Researcher: The target is an acyltransferase from Verrucomicrobiota, with this sequence: MGDNGQCTIGDFTLLNGALIMAEDRIEIGSYCLVSWNVGLADSDFHPLEPAQRLIDAQALAPYFKNRPGRPTLKTAPVKICDNVWIGMNAVVTKSVEPNVVVAGNPATVVKQFDRRGHGVRRDEFHC

The starting minibinder is: GRTVSAIFNGLPQSMTLFGNDDPELEEELLKEFEEIIRTAKTDKERSKKLNALINKALRHGFYVMLSLQFPSN

Predicted starting complex, target first:
Amino acid sequence: MGDNGQCTIGDFTLLNGALIMAEDRIEIGSYCLVSWNVGLADSDFHPLEPAQRLIDAQALAPYFKNRPGRPTLKTAPVKICDNVWIGMNAVVTKSVEPNVVVAGNPATVVKQFDRRGHGVRRDEFHC
Amino acid sequence: GRTVSAIFNGLPQSMTLFGNDDPELEEELLKEFEEIIRTAKTDKERSKKLNALINKALRHGFYVMLSLQFPSN
């Protein structure tokens, strides 16, 4: 686990048991609905290369003597833009454009909101 | 991972910390969460303090599970 993670959460955003695993940077915009049991992550947390996988497994074993250091984690910032609805149980690992619904693991866009509707105080939501 | 909850406007707000095995720091951060929810005087102050606390937890190697409403500035 790194010690450099950052997260910001904008106004009017609701989180319902959202797990934030930020090793670098996760930004959540305004007017977002993060539904129950959503995971947000900016890393795969583990390497794919076989030698690195062995080192990582040893480093994480709580009772392994002479544990090595973990391999360097690869990260990329994740920006969830304004007015995003993240469906229940989704896992978001990539940035999300504004005004959409995402679902699944990994999360993908499943709907786009009609931005012309009544009840929105801002004319345009941003990244 | 311990969860703490505090009521705000009749709704529970909660934080759970994972990933760092430092129970004294974990307790300190969770107490901070309760205190912010209980004592912040404006929505702007509460939002600013919550964002700062979340970042403090992340910088100390925790992962954070949140049930929260963020109000207007």
């Amino acid at each position: 686990m790194g010690d450099n993670g950052q997260c910001t959460i904008g106004d009017f955003t609701l989180l319902n048991g959202a797990l934030i695993m930020a090793e670098d940077r996760i930004e959540i915009g305004s007017y977002c609905l993060v539904s129950w049991n959503v995971g947000l992550a900016d890393s795969d947390f583990h390497p794919l290369e076989p030698a690195q996988r062995l080192i990582d497994a040893q480093a994480l074993a709580p009772y392994f003597k002479n544990r090595p250091g973990r391999p360097t984690l690869k990260t990329a910032p994740v920006k969830i833009c304004d007015n995003v609805w993240i469906g229940m149980n989704a896992v978001v690992t990539k940035s999300v454009e504004p005004n959409v619904v995402v679902a699944g693991n990994p999360a993908t866009v499943v709907k786009q909101f009609d931005r012309r509707g009544h009840g929105v105080r801002r004319d345009e939501f941003h990244c | 991972g311990r969860t703490v909850s505090a009521i705000f406007n009749g709704l529970p707000q909660s934080m759970t910390l994972f990933g760092n095995d430092d129970p004294e720091l974990e307790e300190e951060l969770l107490k901070e969460f309760e205190e912010i929810i209980r004592t912040a005087k404006t929505d702007k102050e509460r939002s600013k303090k919550l964002n700062a606390l979340i970042n403090k937890a992340l910088r100390h190697g925790f992962y954070v599970m949140l049930s929260l409403q963020f109000p207007s500035n």

Modeller: All structures and binding outcomes here are computed predictions, not laboratory measurements.

Researcher: The first change is p.Ser67Tyr, in binder strand 3, where serine hydrogen-bonds to the backbone of target Gly17. Should this design bind worse than the starting one?

Modeller: No, it is predicted to bind about the same, so Ser67 stays. Tyrosine trades that bond for contact with target Asn16, Gly17 and Trp36, apparently an even exchange.

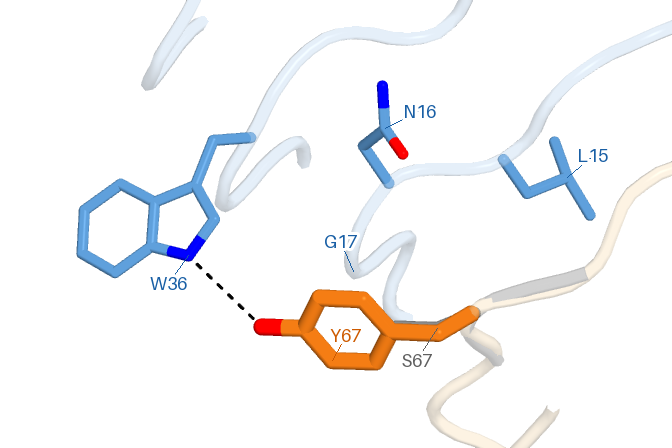
The p.Ser67Tyr change, with the old side chain gray, the new one orange, and target Leu15, Asn16, Gly17 and Trp36 blue. Only one of the repeated predictions is pictured each time, with dashes for its possible hydrogen bonds; the text follows the consensus of the predictions, so the two can differ.

Researcher: Binder Met65, also in strand 3, rests against target Gly17 and Leu19. Would you call p.Met65Arg beneficial, detrimental or neutral?

Modeller: Beneficial in the prediction, so this becomes the parent sequence, on which further changes are made. Arginine keeps those contacts and hydrogen-bonds to target Asn37 and the Gly17 backbone. Its long stem probably stands in for methionine while its tip supplies the donors methionine lacks.

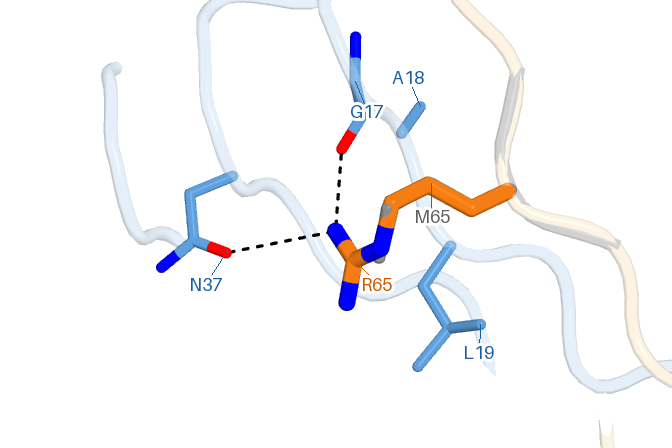
The p.Met65Arg change beside target Gly17, Ala18, Leu19 and Asn37.

Researcher: In strand 2, binder Phe18 touches target Leu19. Does p.Phe18Tyr improve predicted binding, or is it a liability?

Modeller: It improves predicted binding, and Tyr18 joins the parent sequence. The ring still meets target Leu19, and the contacts do not explain why the added hydroxyl helps.

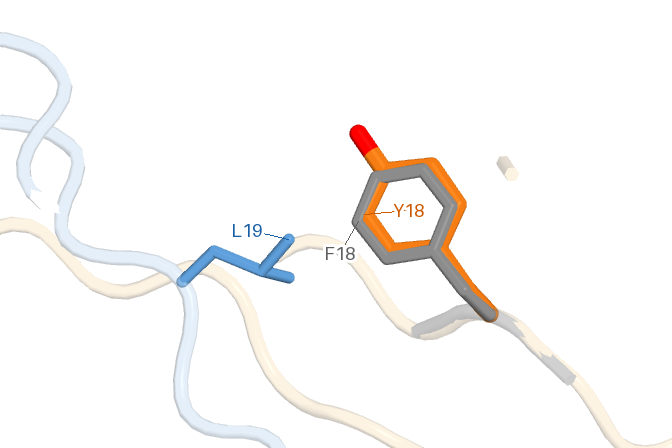
The p.Phe18Tyr change beside target Leu19.

Researcher: How does p.Asn51Thr/p.Tyr63Val/p.Val64Met/p.Arg65Ser look? Binder Asn51, in helix 2, hydrogen-bonds to the backbone of target Ile9. In strand 3, Tyr63 contacts target Met21, Glu23 and Phe45, Val64 pairs backbones with target Ile20, and Arg65 bonds to target Gly17 and Asn37.

Modeller: Very poor; predicted binding deteriorates sharply. Thr51 touches target Thr8 instead, Val63 shifts to target Met1 and Leu19, Met64 keeps its pairing, and Ser65 hardly reaches the target. Shortening binder residues 63 and 65 plausibly hurts, though no change is isolated.

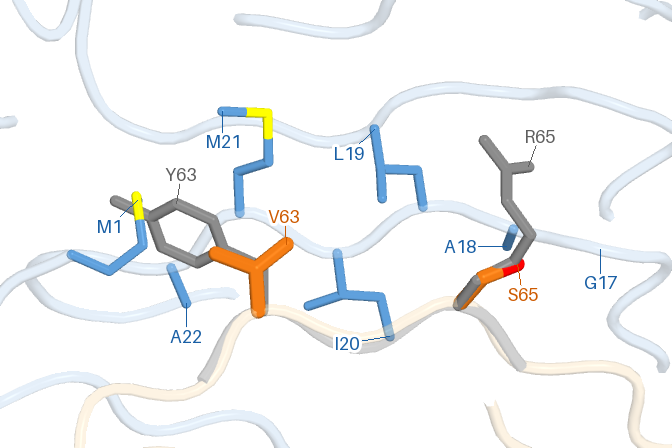
The p.Tyr63Val/p.Arg65Ser changes near target Met1, Gly17, Leu19 and Met21.

Researcher: Back at binder Ser67 and its bond to the target's Gly17 backbone, should p.Ser67Thr bind worse than the parent sequence?

Modeller: No, about the same is expected, and serine stays. Threonine also carries a hydroxyl and keeps the bond, which likely explains the tie.

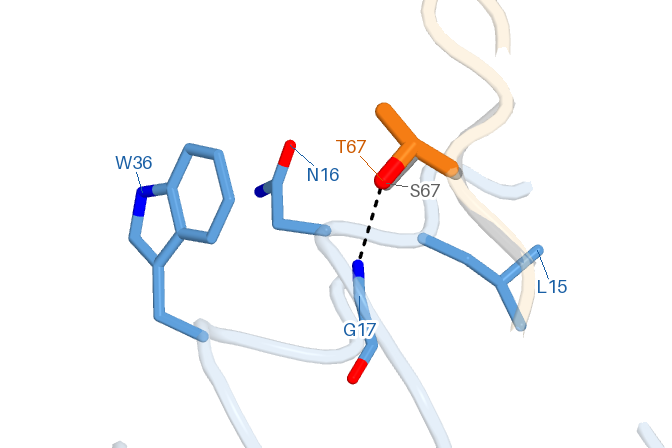
The p.Ser67Thr change near target Asn16, Gly17 and Trp36.

Researcher: Which label fits p.Val64Leu/p.Arg65Glu/p.Leu68Ile/p.Asn73Arg? Binder Val64 and Leu68 pair backbones with target Ile20 and Leu15 respectively, Arg65 bonds to target Gly17 and Asn37, and the terminal Asn73 has no lasting contact.

Modeller: Detrimental, as modelled. Both pairings survive and Arg73 stays free, but Ile68 loses side-chain contact with target Leu15, and Glu65 merely rests against target Gly17. Glutamate cannot donate arginine's hydrogen bonds, which may account for part of the decline.

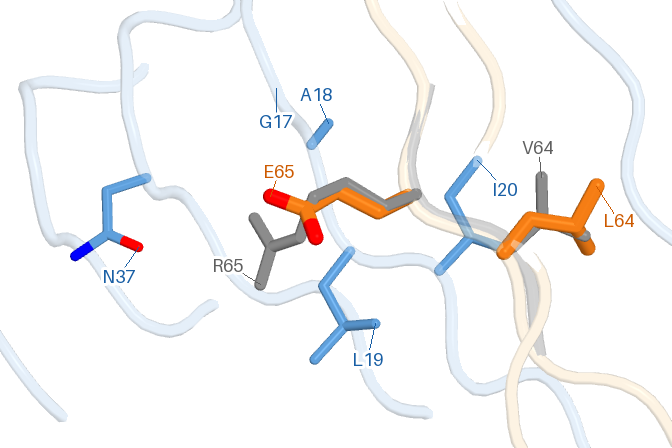
The p.Val64Leu/p.Arg65Glu changes near target Gly17, Ile20 and Asn37.

Researcher: Binder Tyr63 lies against target Met21 and Phe45 and hydrogen-bonds to target Glu23. Is p.Tyr63Arg an improvement or a liability?

Modeller: A predicted liability. Arginine keeps target Met21 and forms a salt bridge with Glu23, but loses Phe45. Pairing charges seems a poor substitute for an aromatic ring on this partly hydrophobic patch.

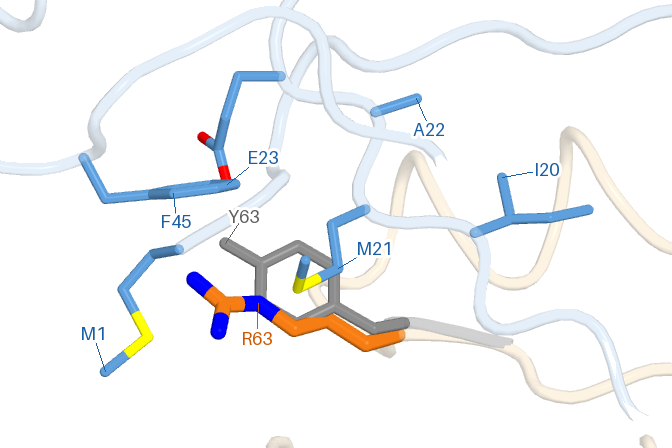
The p.Tyr63Arg change near target Met21, Glu23 and Phe45.

Researcher: Binder Gln69, in strand 3, hydrogen-bonds to target Asn16. How does p.Gln69Val look?

Modeller: Poor; modelled binding weakens. Valine touches target Leu14 but has no polar group for Asn16, a likely cost. Binder Ile54 and Leu68 also lose their packing against target Cys7 and Leu15, although binder Phe70 gains contacts.

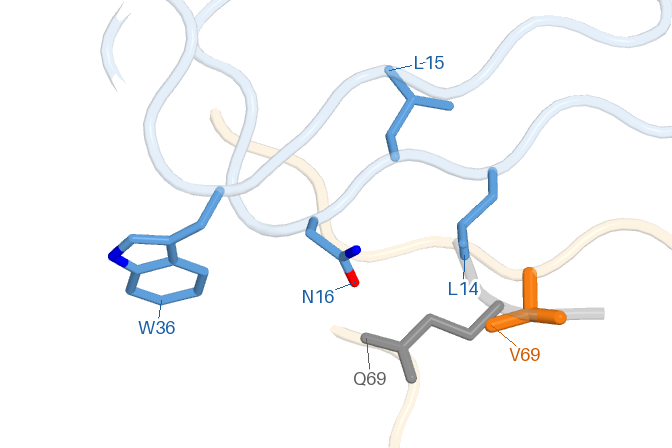
The p.Gln69Val change near target Leu14, Leu15 and Asn16.

Researcher: Should p.Arg65Tyr, replacing the arginine bonded to target Gly17 and Asn37, bind worse than the parent sequence?

Modeller: Yes, it is predicted to be worse. The ring covers target Gly17, Ala18 and Leu19 without making those bonds. As with methionine, surface contact alone appears to offer less than arginine does.

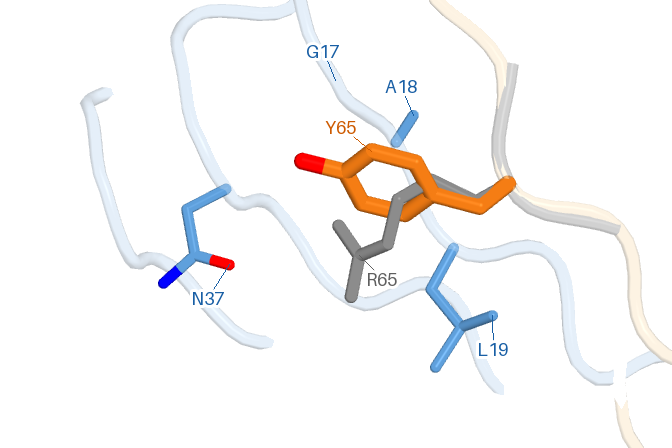
The p.Arg65Tyr change beside target Gly17, Ala18, Leu19 and Asn37.

Researcher: Choose a label for p.Gln69Ser, at the glutamine that reaches target Asn16: beneficial, detrimental or neutral.

Modeller: Detrimental, by prediction. Serine only grazes target Thr13 and Leu14. Though polar, it is probably too short to keep the bond to Asn16.

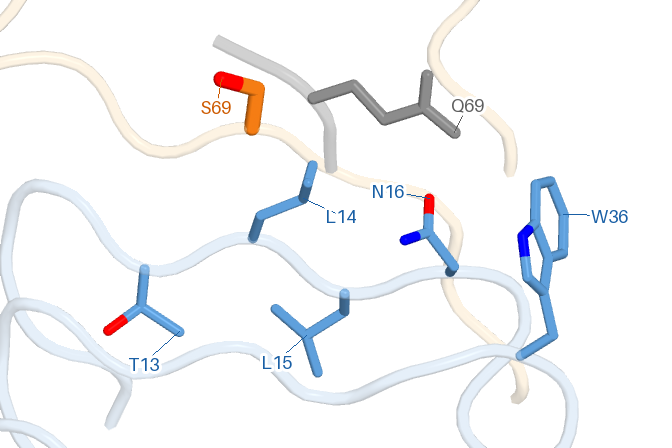
The p.Gln69Ser change near target Thr13, Leu14 and Asn16.

Researcher: And p.Gln69Met, replacing that same partner of target Asn16: does it help or hurt?

Modeller: It hurts predicted binding, so Gln69 stays. Methionine reaches target Phe12 and Leu14, but the Asn16 bond goes. As with valine and serine, binder Ile54 and Leu68 lose packing too, so the cost may extend beyond that bond.

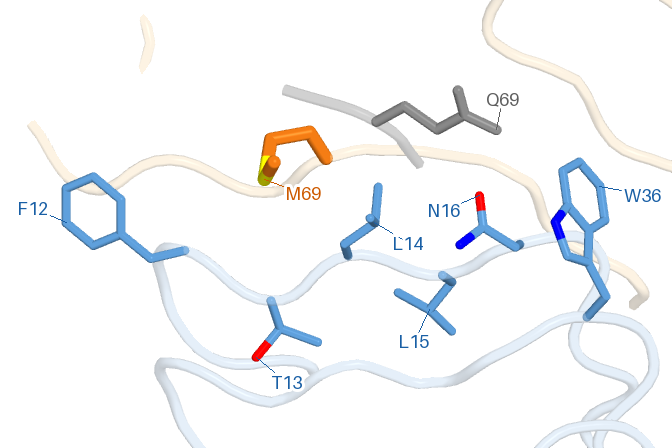
The p.Gln69Met change near target Phe12, Leu14 and Asn16.

Researcher: What is the outlook for p.Leu58Thr/p.Arg59Val/p.Arg65Pro/p.Leu68Ile? In binder helix 2, Leu58 nestles against target Gly5, Gln6, Cys7 and Ala22, while Arg59 skims target Gly2, Asp3 and Gly5. Binder Arg65 bonds to target Gly17 and Asn37, and Leu68 to target Leu15.

Modeller: Very poor; predicted binding falls steeply. The binder can no longer be placed reliably, so there are no new contacts to read. Proline lacks a backbone amide hydrogen and may distort strand 3, but the other changes could contribute.

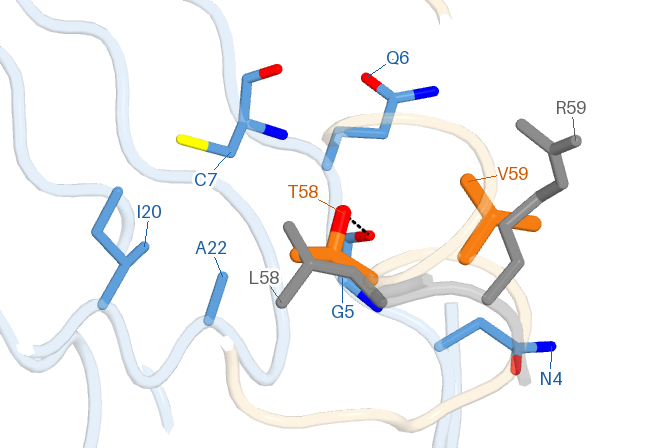
The p.Leu58Thr/p.Arg59Val changes with target Gly5, Gln6, Cys7 and Ala22.

Researcher: Should p.Leu58Phe/p.Arg59Met/p.Tyr63Met/p.Ser67Thr bind worse than the parent sequence? Binder Leu58 and Arg59 sit by target Gly5, Tyr63 meets target Met21, Glu23 and Phe45, and Ser67 bonds to target Gly17.

Modeller: Yes, weaker binding is expected. Phe58 trades target Gln6 for Ile20, Met59 stays marginal, and Met63 retains only target Met21. Thr67 keeps its bond and is neutral alone, so suspicion falls on the others, perhaps especially the loss of Tyr63.

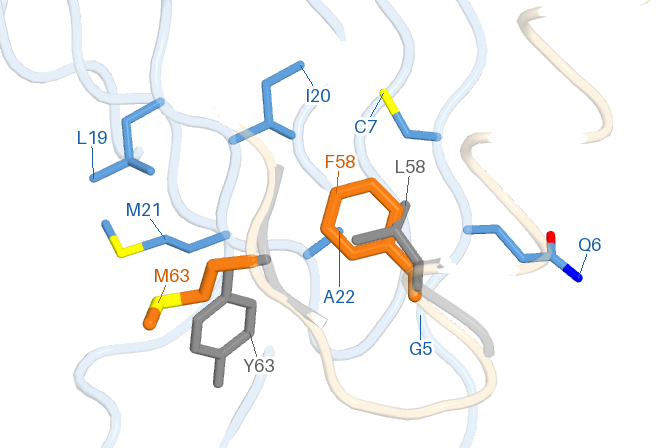
The p.Leu58Phe/p.Tyr63Met changes near target Gly5, Cys7, Ile20 and Met21.

Researcher: How would you label p.Ala52Glu/p.His60Asn/p.Gln69Phe/p.Pro71Arg? Binder Ala52 and His60, in helix 2, and Pro71, in the closing loop, have no stable target contact, while Gln69 bonds to target Asn16.

Modeller: Beneficial in the prediction, and all four enter the parent sequence. Arg71 now leans on target Phe12, Phe69 just brushes target Thr13 and Leu14, and Glu52 and Asn60 remain off the interface. Binder Val64, Leu66 and Phe70 gain packing against target Ile20, Leu15 and Ile9, while Ile54 and Leu68 lose packing and Asn51 loses its hydrogen bond. The gains may outweigh these losses and that of the Asn16 bond, but no single change can take the credit.

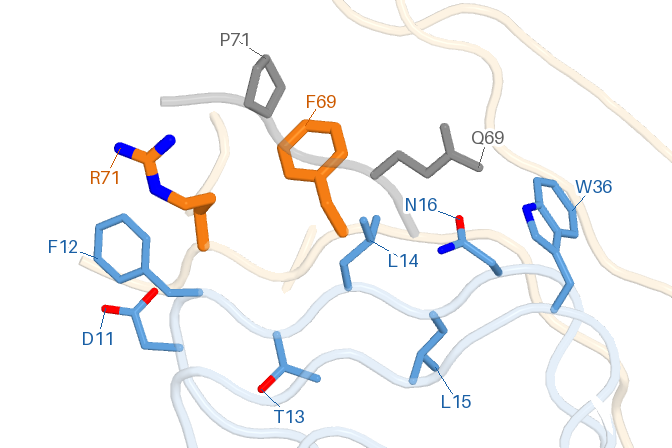
The p.Gln69Phe/p.Pro71Arg changes near target Phe12, Thr13, Leu14 and Asn16.

Researcher: Binder Asn51 now only skims target Cys7, Thr8 and Ile9. Is p.Asn51Val an improvement or a liability?

Modeller: Neither; it is predicted to be neutral, and Asn51 stays. Valine makes faint contact with target Cys7, and binder Gly61 gains a backbone bond to target Gly2. With asparagine's bond already gone, there is probably little to lose.

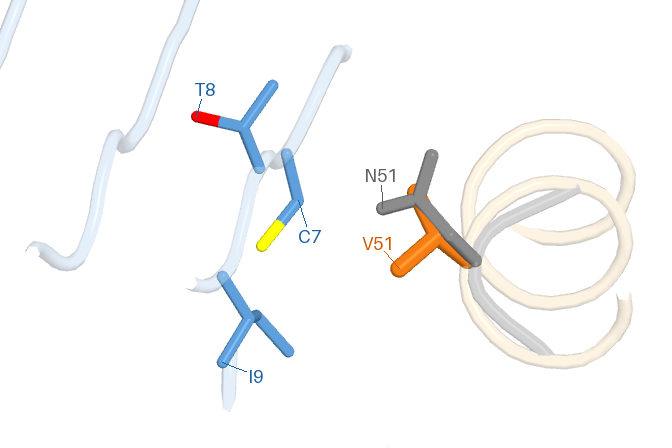
The p.Asn51Val change near target Cys7, Thr8 and Ile9.

Researcher: Binder Asn55, in helix 2, hydrogen-bonds to the backbone of target Cys7. How does p.Asn55Ser look?

Modeller: Unremarkable, with predicted binding about unchanged, so Asn55 stays. Serine makes the same bond while other contacts come and go, suggesting that either small polar residue serves.

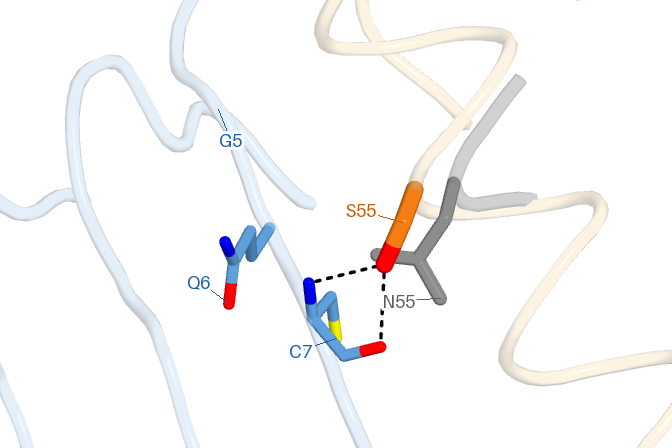
The p.Asn55Ser change near target Gly5, Gln6 and Cys7.

Researcher: Binder Phe70, in strand 3, touches target Ile9 and pairs backbones with target Phe12 and Thr13. Should p.Phe70Tyr bind worse than the parent sequence?

Modeller: Yes, it is modelled as worse. Tyrosine keeps those contacts and adds target Gly10, while binder Val64 loses packing against target Ile20. The hydroxyl may be awkward in this hydrophobic spot, but the contacts give no clear cause.

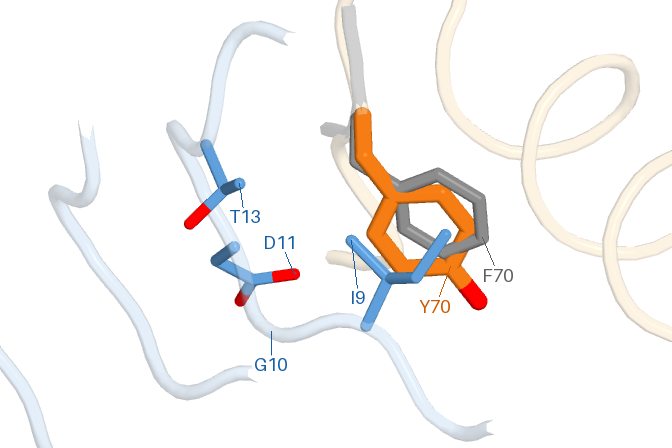
The p.Phe70Tyr change near target Ile9, Gly10 and Thr13.

Researcher: Is p.Asn51Phe/p.Leu58Tyr/p.Arg65Glu/p.Phe69Leu beneficial, detrimental or neutral? Binder Asn51 and Phe69 touch the target only lightly, Leu58 lies against target Gly5 to Cys7 and Ala22, and Arg65 bonds to target Gly17 and Asn37.

Modeller: Strongly detrimental, by prediction. Phe51 meets target Thr8, Tyr58 adds a bond to the target's Ile20 backbone, and Leu69 meets target Phe12 and Leu14. Glu65 lies along target Gly17 to Leu19 without arginine's hydrogen bonds, a plausible contributor that cannot be separated from the rest.

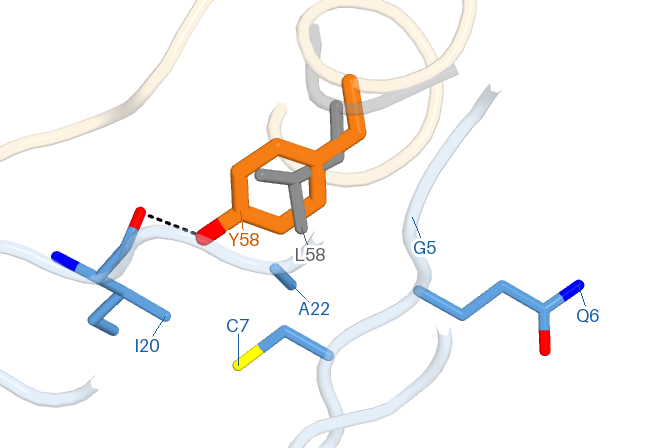
The p.Leu58Tyr change near target Gly5, Cys7, Ile20 and Ala22.

Researcher: Which design is best overall?

Modeller: The one carrying p.Phe18Tyr/p.Ala52Glu/p.His60Asn/p.Met65Arg/p.Gln69Phe/p.Pro71Arg. It is predicted to bind far better than the start, with a confidently modelled interface.

Its sequence is: GRTVSAIFNGLPQSMTLYGNDDPELEEELLKEFEEIIRTAKTDKERSKKLNELINKALRNGFYVRLSLFFRSN

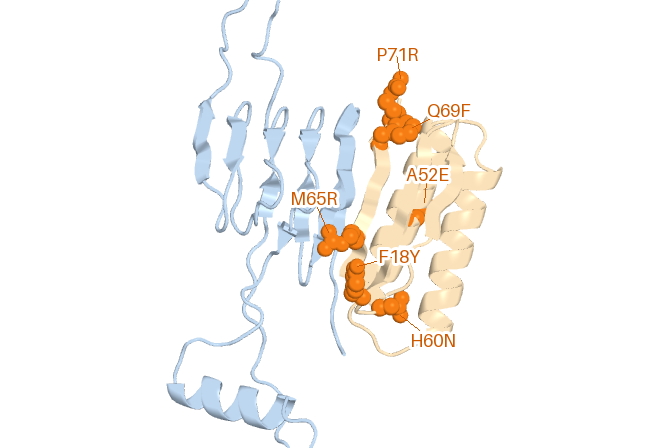
The whole final complex, with the target pale blue, the binder pale orange and side chains that differ from the start as orange spheres.

Researcher: What does this target want from a binder?

Modeller: The predictions favor a strand that pairs with the target's backbone: binder Val64 with target Ile20, Leu66 with Gly17 and Ala18, Leu68 with Leu15, and Phe70 with Phe12 and Thr13.

On that frame they favor arginine at binder position 65, donating hydrogen bonds to target Gly17 and Asn37, and tyrosine at 18, against target Leu19. Tyrosine at 63 suits the mixed patch of target Met21, Glu23 and Phe45, and phenylalanine at 70 suits target Ile9. Asparagine or serine serves at binder position 55, while 67 tolerates threonine or tyrosine. Binder Leu58 seems worth keeping, though its replacements appear only alongside other changes.

The predictions disfavor giving up the hydrogen bonds of binder Arg65, exchanging Tyr63 for a salt bridge, or adding a hydroxyl to Phe70. At binder position 69, glutamine beats valine, serine and methionine, and phenylalanine is supported only together with Glu52, Asn60 and Arg71, so those four are best carried as a set.